Target, a bacterial HTH marR-type domain-containing protein: MTSPEDSSDHSDNLSEEDLIRAFDSMFLSMMRFTKKQILEESIHQSVITPPQFGLLCCLVHTGSQTMKELSERMDLTHGASTGLVDRLHKLGLVSRDRSSEDRRVVHVEITPEGQQLIQRIDQRRHAILRKIVSHLTPEERRLMLKIDSIVKEKLMNHVE

Starting design, an 82-residue minibinder: SDREIDRIADYYQRRYGVSDRLYRLIRRTLRFMARNDFDSFYDAMFYFLQMMIRNGDDDDEDDDRFINGALRHYWLLMLRNR

Predicted complex (target, then binder):
Amino acid sequence: MTSPEDSSDHSDNLSEEDLIRAFDSMFLSMMRFTKKQILEESIHQSVITPPQFGLLCCLVHTGSQTMKELSERMDLTHGASTGLVDRLHKLGLVSRDRSSEDRRVVHVEITPEGQQLIQRIDQRRHAILRKIVSHLTPEERRLMLKIDSIVKEKLMNHVE
Amino acid sequence: SDREIDRIADYYQRRYGVSDRLYRLIRRTLRFMARNDFDSFYDAMFYFLQMMIRNGDDDDEDDDRFINGALRHYWLLMLRNR
């Protein structure tokens, strides 16, 4: 028996599995293409770790942050965040300044060298993404942007 | 959320059996995605690949499926838990 109610329930489960399958295929294809581009361009050298990259991106977005603010945003212990900052400072990618109002407060900022690193990584990402997008019709490009915008909006509203 | 990240990473690790290095890297990436205003999943994926790729890694389909599965699974949880 294939009643509408049974098909509807099965369609709801199939819809989720269809979405998962579509994301799996899309992400896998994009990932494999991106891997080949990184290897072909010899741009696979890692300069920093994922947490270090996250910290730099945070500073690019927000500007100066106190060590306390960084620890909270990164969801790390004070010691772990201090270690990340120390390593980035030794690499010349961030600077540390004591507050003129309270010398116990340390502000962390991204340096020009840190900004250049993020820009180079972003330029590589953009170039590869441009190659991926070049295979899409204008309508398909618009749909991708719409889906991304909708997902972001829903996540922001949920958190609030 | 950290529990969900661990559950996802463990599930796909058992399924595809990837190195400790890759396992730790994906967990760090998922935590980063959970804590930051990430503009798109492609940004996280690109960054992850930039950090993970070594000569010879591009032919290991189990690594690719692990990464794709874990990131997709987490993304879908974010869609449902909105």

The site is largely helical. The binder's third helix lies against a hydrophobic surface formed by target M30, M31, T34, I38, F53, I121 and L129, with R125 alongside. Its fourth helix meets target D24, F27 and L28 and the positively charged R32 and K35. All structures and outcomes here are computed, with each verdict resting on a predicted complex and none on an experiment.

Trial 1 makes the swaps L25V/M51H/W75I, and the modelled interaction gets weaker. In the parent sequence, the best design so far, M51 rests on target I48 and P50, W75 rests on target F23, and L25 has no consistent partner. The variant cannot be placed reliably on the target. A more polar residue at 51 or a smaller one at 75 could cost hydrophobic packing, but the swaps cannot be judged separately.

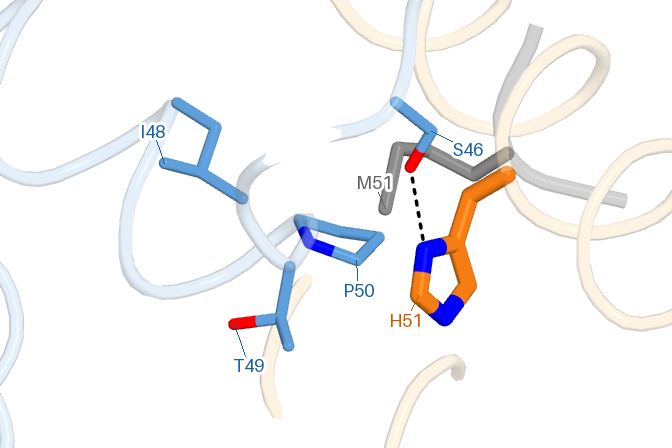
M51H near target I48, T49 and P50, with the old side chain in gray, the new one in orange and target residues in blue. In every panel, a dashed line is a polar contact in that particular model; the text goes by what most predictions agree on, which may be fewer bonds.

Trial 2, Y42F, is predicted to bind more weakly. Binder Y42, in the third helix, lies against target M30, T34, R125 and L129 and forms a hydrogen bond with T34. Phenylalanine keeps the ring but lacks the hydroxyl, and the variant's position is uncertain. The hydroxyl may help fix the helix in place.

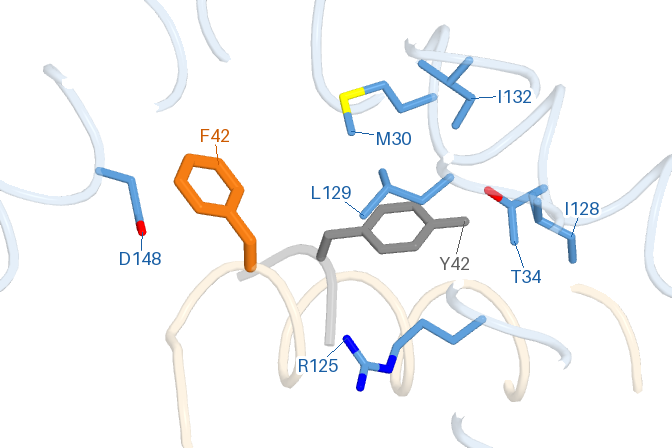
Y42F laid onto the parent's pose, near target M30, T34, R125 and L129.

In trial 3, F32Y/Y42F/F46W leaves predicted binding about the same. Binder residue 32 moves from target G54 to M74. F42 has no hydrogen bond to target T34 but still packs there and reaches I128, while W46 trades target R124 and I128 for F53. Binder M45 and L49 also gain packing, on target T34 and I38 respectively. These rearrangements may offset the missing hydroxyl, which is evidently dispensable in some settings. The parent is kept.

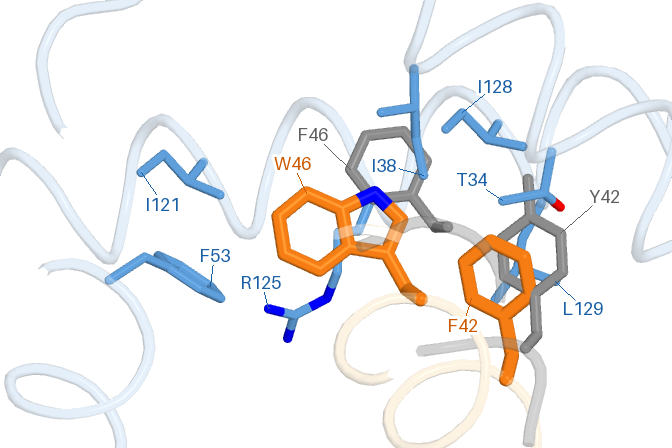
F46W and Y42F among target T34, I38, F53, I121 and R125.

Y47R, in trial 4, is predicted to diminish binding. Binder Y47 sits against the ring of target F53, whereas the arginine variant finds no dependable placement. A flexible, charged side chain is probably a poor substitute in this aromatic pairing, particularly with target R125 nearby.

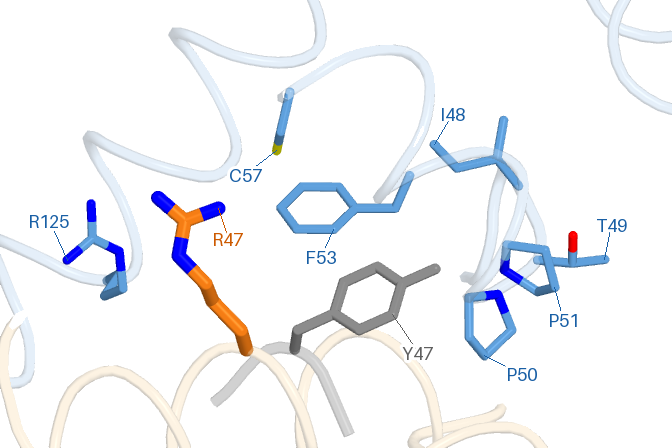
Y47R laid onto the parent's pose, near target P50, F53 and R125.

Trial 5 introduces Q50M/R54W, and the modelled interaction gets much stronger. In the third helix, Q50 only grazed the target and R54 had no lasting contact. Now M50 nestles among target I38, I43, P50 and F53, and W54 covers target T49, P50 and P51. The binder shifts: its F46 reaches target I43 and its M51 reaches P51, while Y42 leaves target M30 and F46 leaves R124. Replacing two polar residues with hydrophobic ones plausibly buries an underused nonpolar patch, although neither swap can be credited alone. This variant becomes the parent sequence.

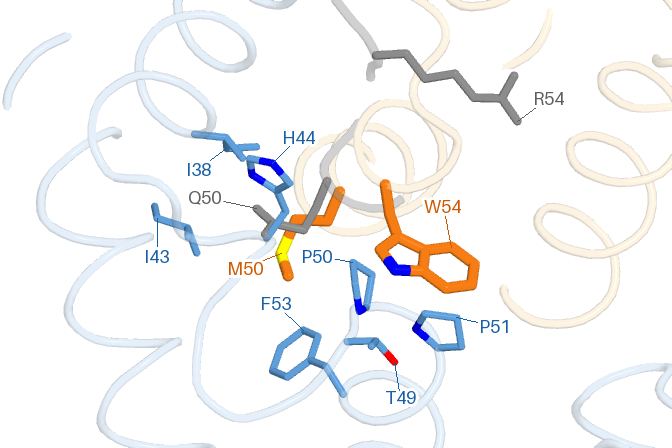
Q50M and R54W with target I38, I43, T49, P50, P51 and F53, the old binder laid onto the new pose.

Trial 6, Y42H, is expected to be a much weaker binder. The parent's tyrosine hydrogen-bonds to target T34 and packs against R125, L129 and I132, and the variant yields no trustworthy pose. Histidine can form hydrogen bonds, but it is shorter and more polar, so it probably neither reaches the same partner nor suits these nonpolar neighbours.

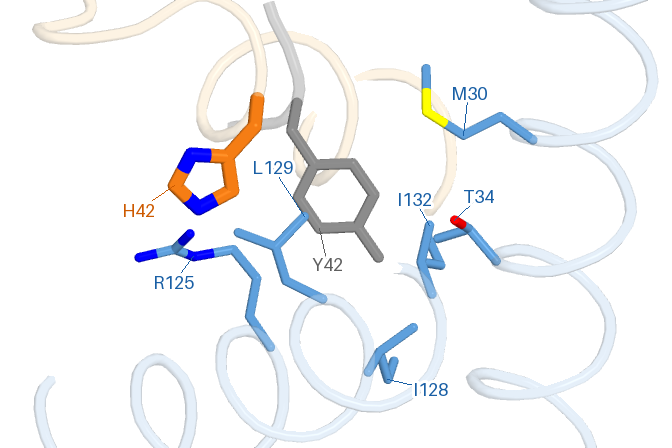
Y42H laid onto the parent's pose, near target T34, R125, L129 and I132.

With R28Y/F32I in trial 7, predicted binding is essentially unchanged. Both swaps lie in the second helix. R28 merely brushed target D75, whereas Y28 hydrogen-bonds to the backbone of target M74. I32 keeps the phenylalanine's contact with M74 and exchanges target G54 for D75. This edge of the interface seems to accept other arrangements, and the parent stays.

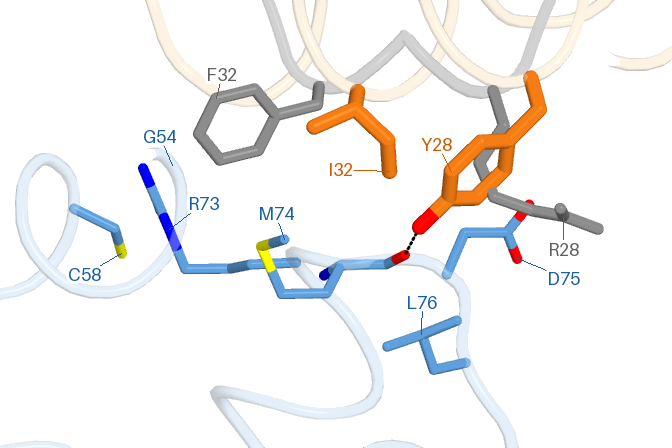
F32I and R28Y beside target G54, M74 and D75.

Trial 8 makes F46W alone, which is predicted to bind more weakly. Binder F46 fits among target I38, I43, I121 and R125. Tryptophan gains F53 but loses I43, and binder Y42 gives up its hydrogen bond to target T34 for one to the backbone of R125. The larger ring may disturb its neighbour's fit. It was tolerated in trial 3, but with a different parent and with Y42 already replaced.

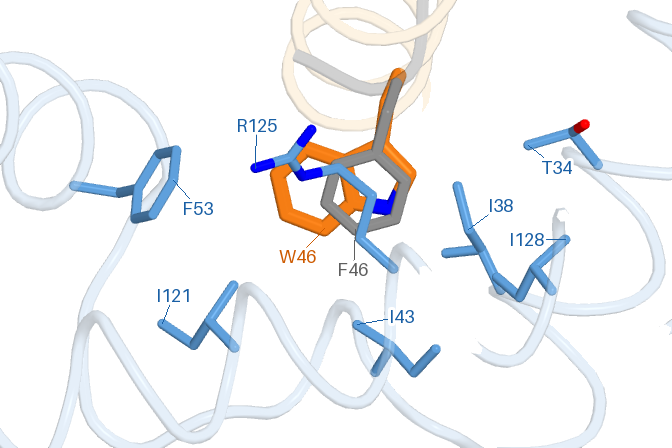
F46W among target T34, I38, I43, F53, I121 and R125.

In trial 9, M50K weakens the modelled interaction. Lysine still lies along target I38, P50 and F53, but loses the methionine's contact with I43. Binder F46 also parts from target I43, and binder I53 from target H44. A charge is probably costly in this hydrophobic pocket, even on a side chain of similar length.

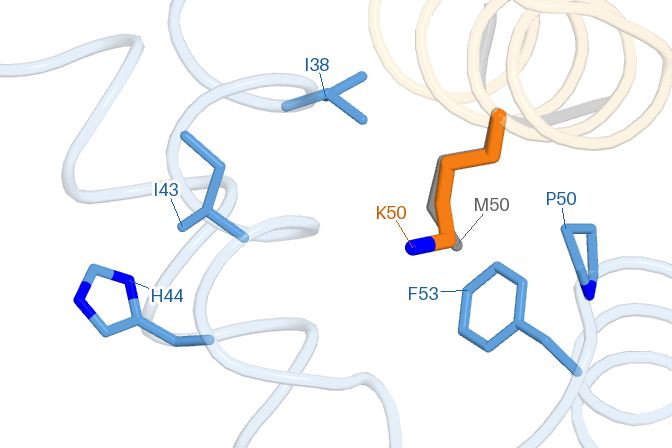
M50K among target I38, I43, H44, P50 and F53.

N68F, in trial 10, makes little difference to predicted binding. In the fourth helix, F68 retains the asparagine's contacts with target F27 and L28 and adds M31. However, binder I67 loses M31 and binder R72 loses F27. The ring appears to take over packing that its neighbours already supplied, and the parent is retained.

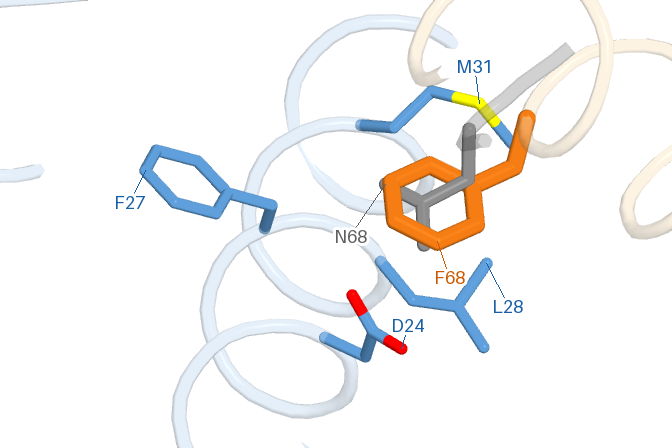
N68F beside target D24, F27, L28 and M31.

Trial 11 combines F41Q/D64L/L76K and is predicted to diminish binding greatly. In the parent, F41 packs against target F27 and M30, D64 touches target M31 and forms salt bridges with R32 and K35, and L76 hardly meets the target. No reliable complex emerges for the variant. Removing both an aromatic contact and a well-paired negative charge is a plausible cause, but their shares are unknown.

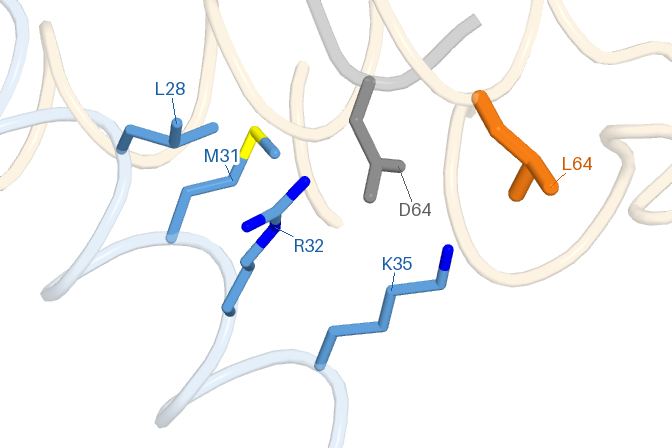
D64L laid onto the parent's pose, near target M31, R32 and K35.

Trial 12, R35E, is expected to be a weaker binder. Binder residue 35, in the second helix, hydrogen-bonds through its backbone to target R73 both before and after, and a few contacts are even gained elsewhere. The contacts therefore do not explain the result. One possibility is that the acidic target residues E72 and D75 favor a positive charge here.

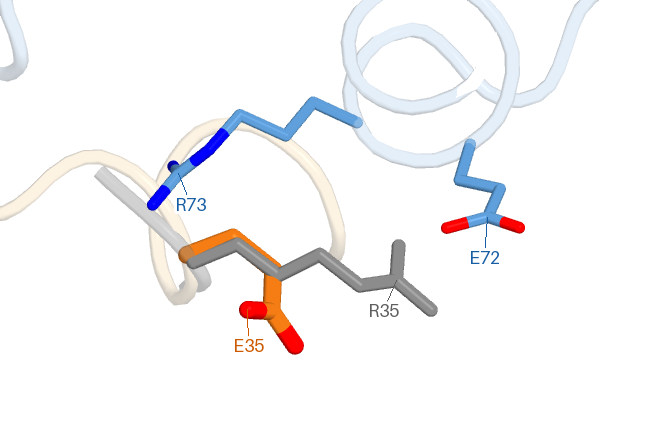
R35E beside target E72 and R73.

For R72Q in trial 13, the modelled interaction gets stronger. Binder R72, in the fourth helix, touched target F27 and formed a salt bridge with D24. Glutamine keeps F27 and gives up the salt bridge, while binder N68 gains hydrogen bonds to the side chain and backbone of target D24. The shorter, neutral residue may let N68 settle against D24, suggesting that an exposed salt bridge is not always the best use of a charged partner. R72Q is carried forward into the parent sequence.

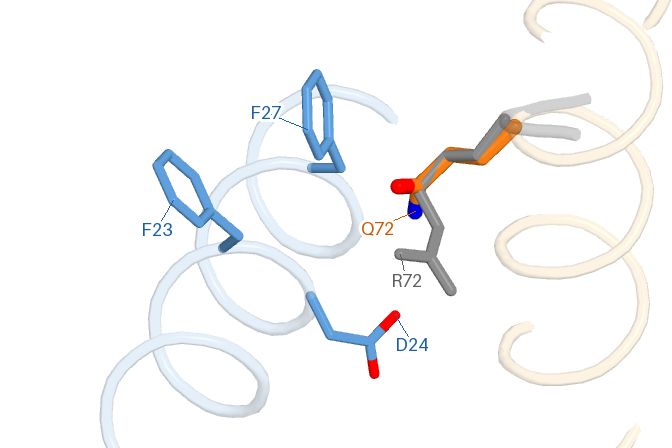
R72Q beside target F23, D24 and F27.

Trial 14, Y42L/D64N, is predicted to bind more weakly. L42 touches only target L129, losing the tyrosine's packing on T34 and R125 and its hydrogen bond. N64 still touches target M31, but a hydrogen bond to K35 replaces the salt bridges to R32 and K35. Either loss could be responsible, and small gains elsewhere do not make up the difference.

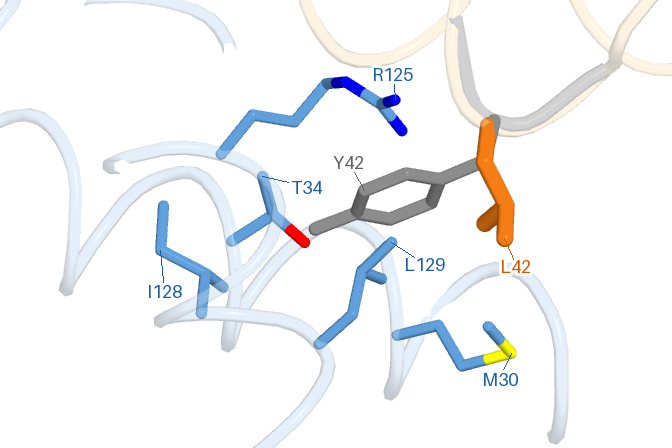
Y42L among target M30, T34, R125 and L129.

R35L, in trial 15, is predicted to diminish binding sharply. In the current parent, binder R35 lies against target R73 and D75 and forms a salt bridge with D75. Leucine is left with only a backbone hydrogen bond to R73. Together with R35E, this suggests that the positive charge matters, though it does not explain why leucine costs so much.

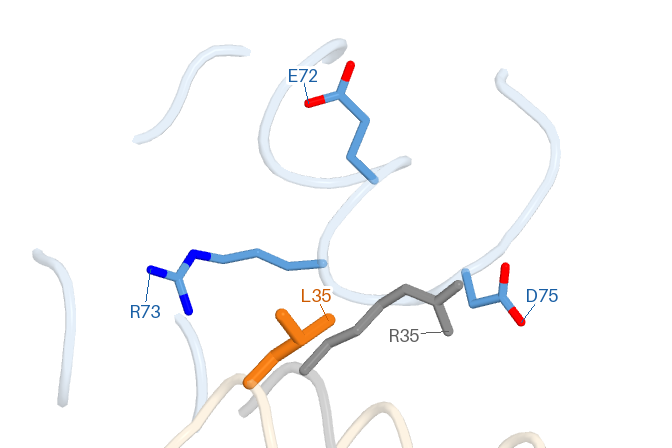
R35L beside target E72, R73 and D75.

Trial 16 brings D37Y/M50W, with no appreciable change in the modelled interaction. Binder residue 37, in a loop, goes from skimming target H61 to having no regular partner. W50 keeps target P50 and F53 but trades I38 and I43 for H44 and I121, while binder F46 loses I121. The pocket seems to accommodate a large hydrophobic ring by redistributing contacts. The parent stands.

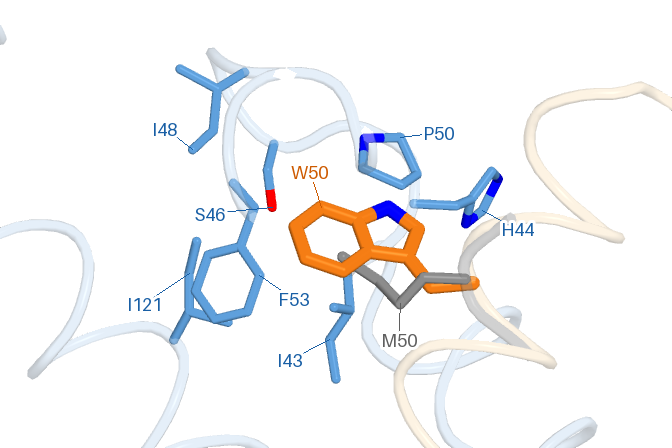
M50W among target I43, H44, P50, F53 and I121.

Trial 17, Y42D, is predicted to bind far more weakly. The tyrosine was hydrogen-bonded to target T34 and packed against R125 and L129, and the variant has no credible docked position. Although R125 offers an opposite charge, a short carboxylate probably cannot fill this largely nonpolar space and is costly to bury.

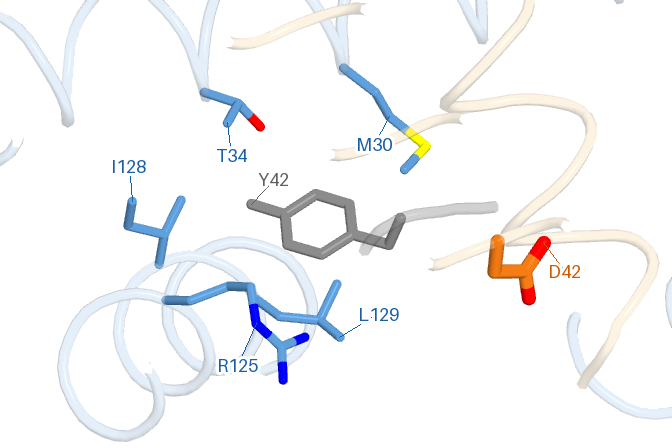
Y42D laid onto the parent's pose, near target M30, T34, R125 and L129.

In trial 18, D37P/D39R/M50L is predicted to boost binding. L50 keeps the methionine's packing on target I38, I43, P50 and F53 and adds H44, though binder N68 loses its hydrogen bond to the backbone of target D24. The loop aspartates only grazed target H61, and neither P37 nor R39 makes a persistent contact. Leucine may fit the pocket more snugly, or the loop may benefit from added rigidity or altered charge; the trial does not separate these effects. All three swaps are carried forward.

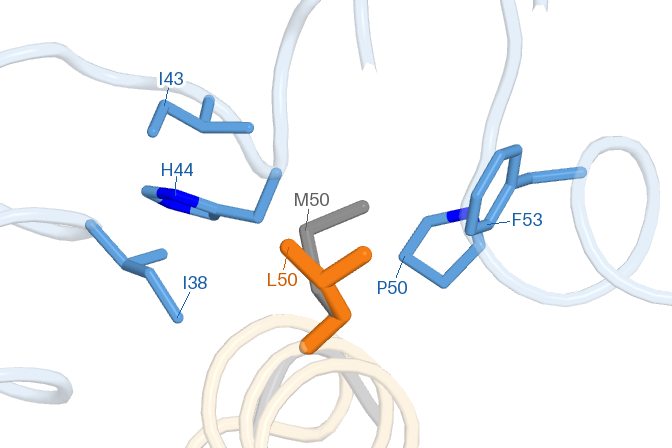
M50L among target I38, I43, H44, P50 and F53.

The best design overall differs from the start by D37P/D39R/Q50L/R54W/R72Q. It has a confidently modelled interface and is predicted to bind much more tightly than the starting design.

Final sequence: SDREIDRIADYYQRRYGVSDRLYRLIRRTLRFMARNPFRSFYDAMFYFLLMMIWNGDDDDEDDDRFINGALQHYWLLMLRNR

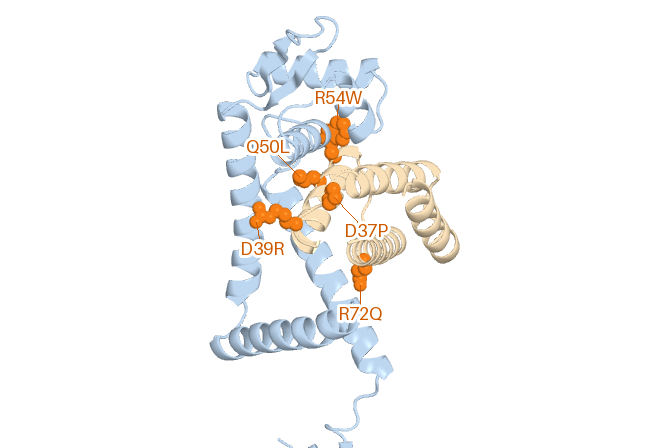
The final complex, with the target in pale blue, the binder in pale orange and side chains that differ from the start as orange spheres.

Against this target, the predictions favor a hydrophobic third helix with well-placed polar residues around it. Binder position 42 does best as tyrosine, which combines a ring against target R125 and L129 with a hydrogen bond to T34. Phenylalanine suits binder position 46, and an aromatic residue at 47 pairs with target F53. Binder position 50 favors an uncharged hydrophobic side chain, such as leucine or methionine, in the pocket of target I38, I43, P50 and F53, accompanied by tryptophan at 54 over target T49, P50 and P51.

Around this core, the models favor arginine at binder position 35, facing target D75, and glutamine at 72, which joins binder N68 in hydrogen-bonding to target D24 in the final design. Binder F41 on target F27, and binder D64 between target R32 and K35, look worth keeping, although they were changed only in combinations. The predictions argue against small or charged residues at binder position 42, arginine at 47, lysine at 50 and loss of the positive charge at 35. Extra bulk at 46, 50 or 68 brings no predicted gain where it merely displaces existing contacts.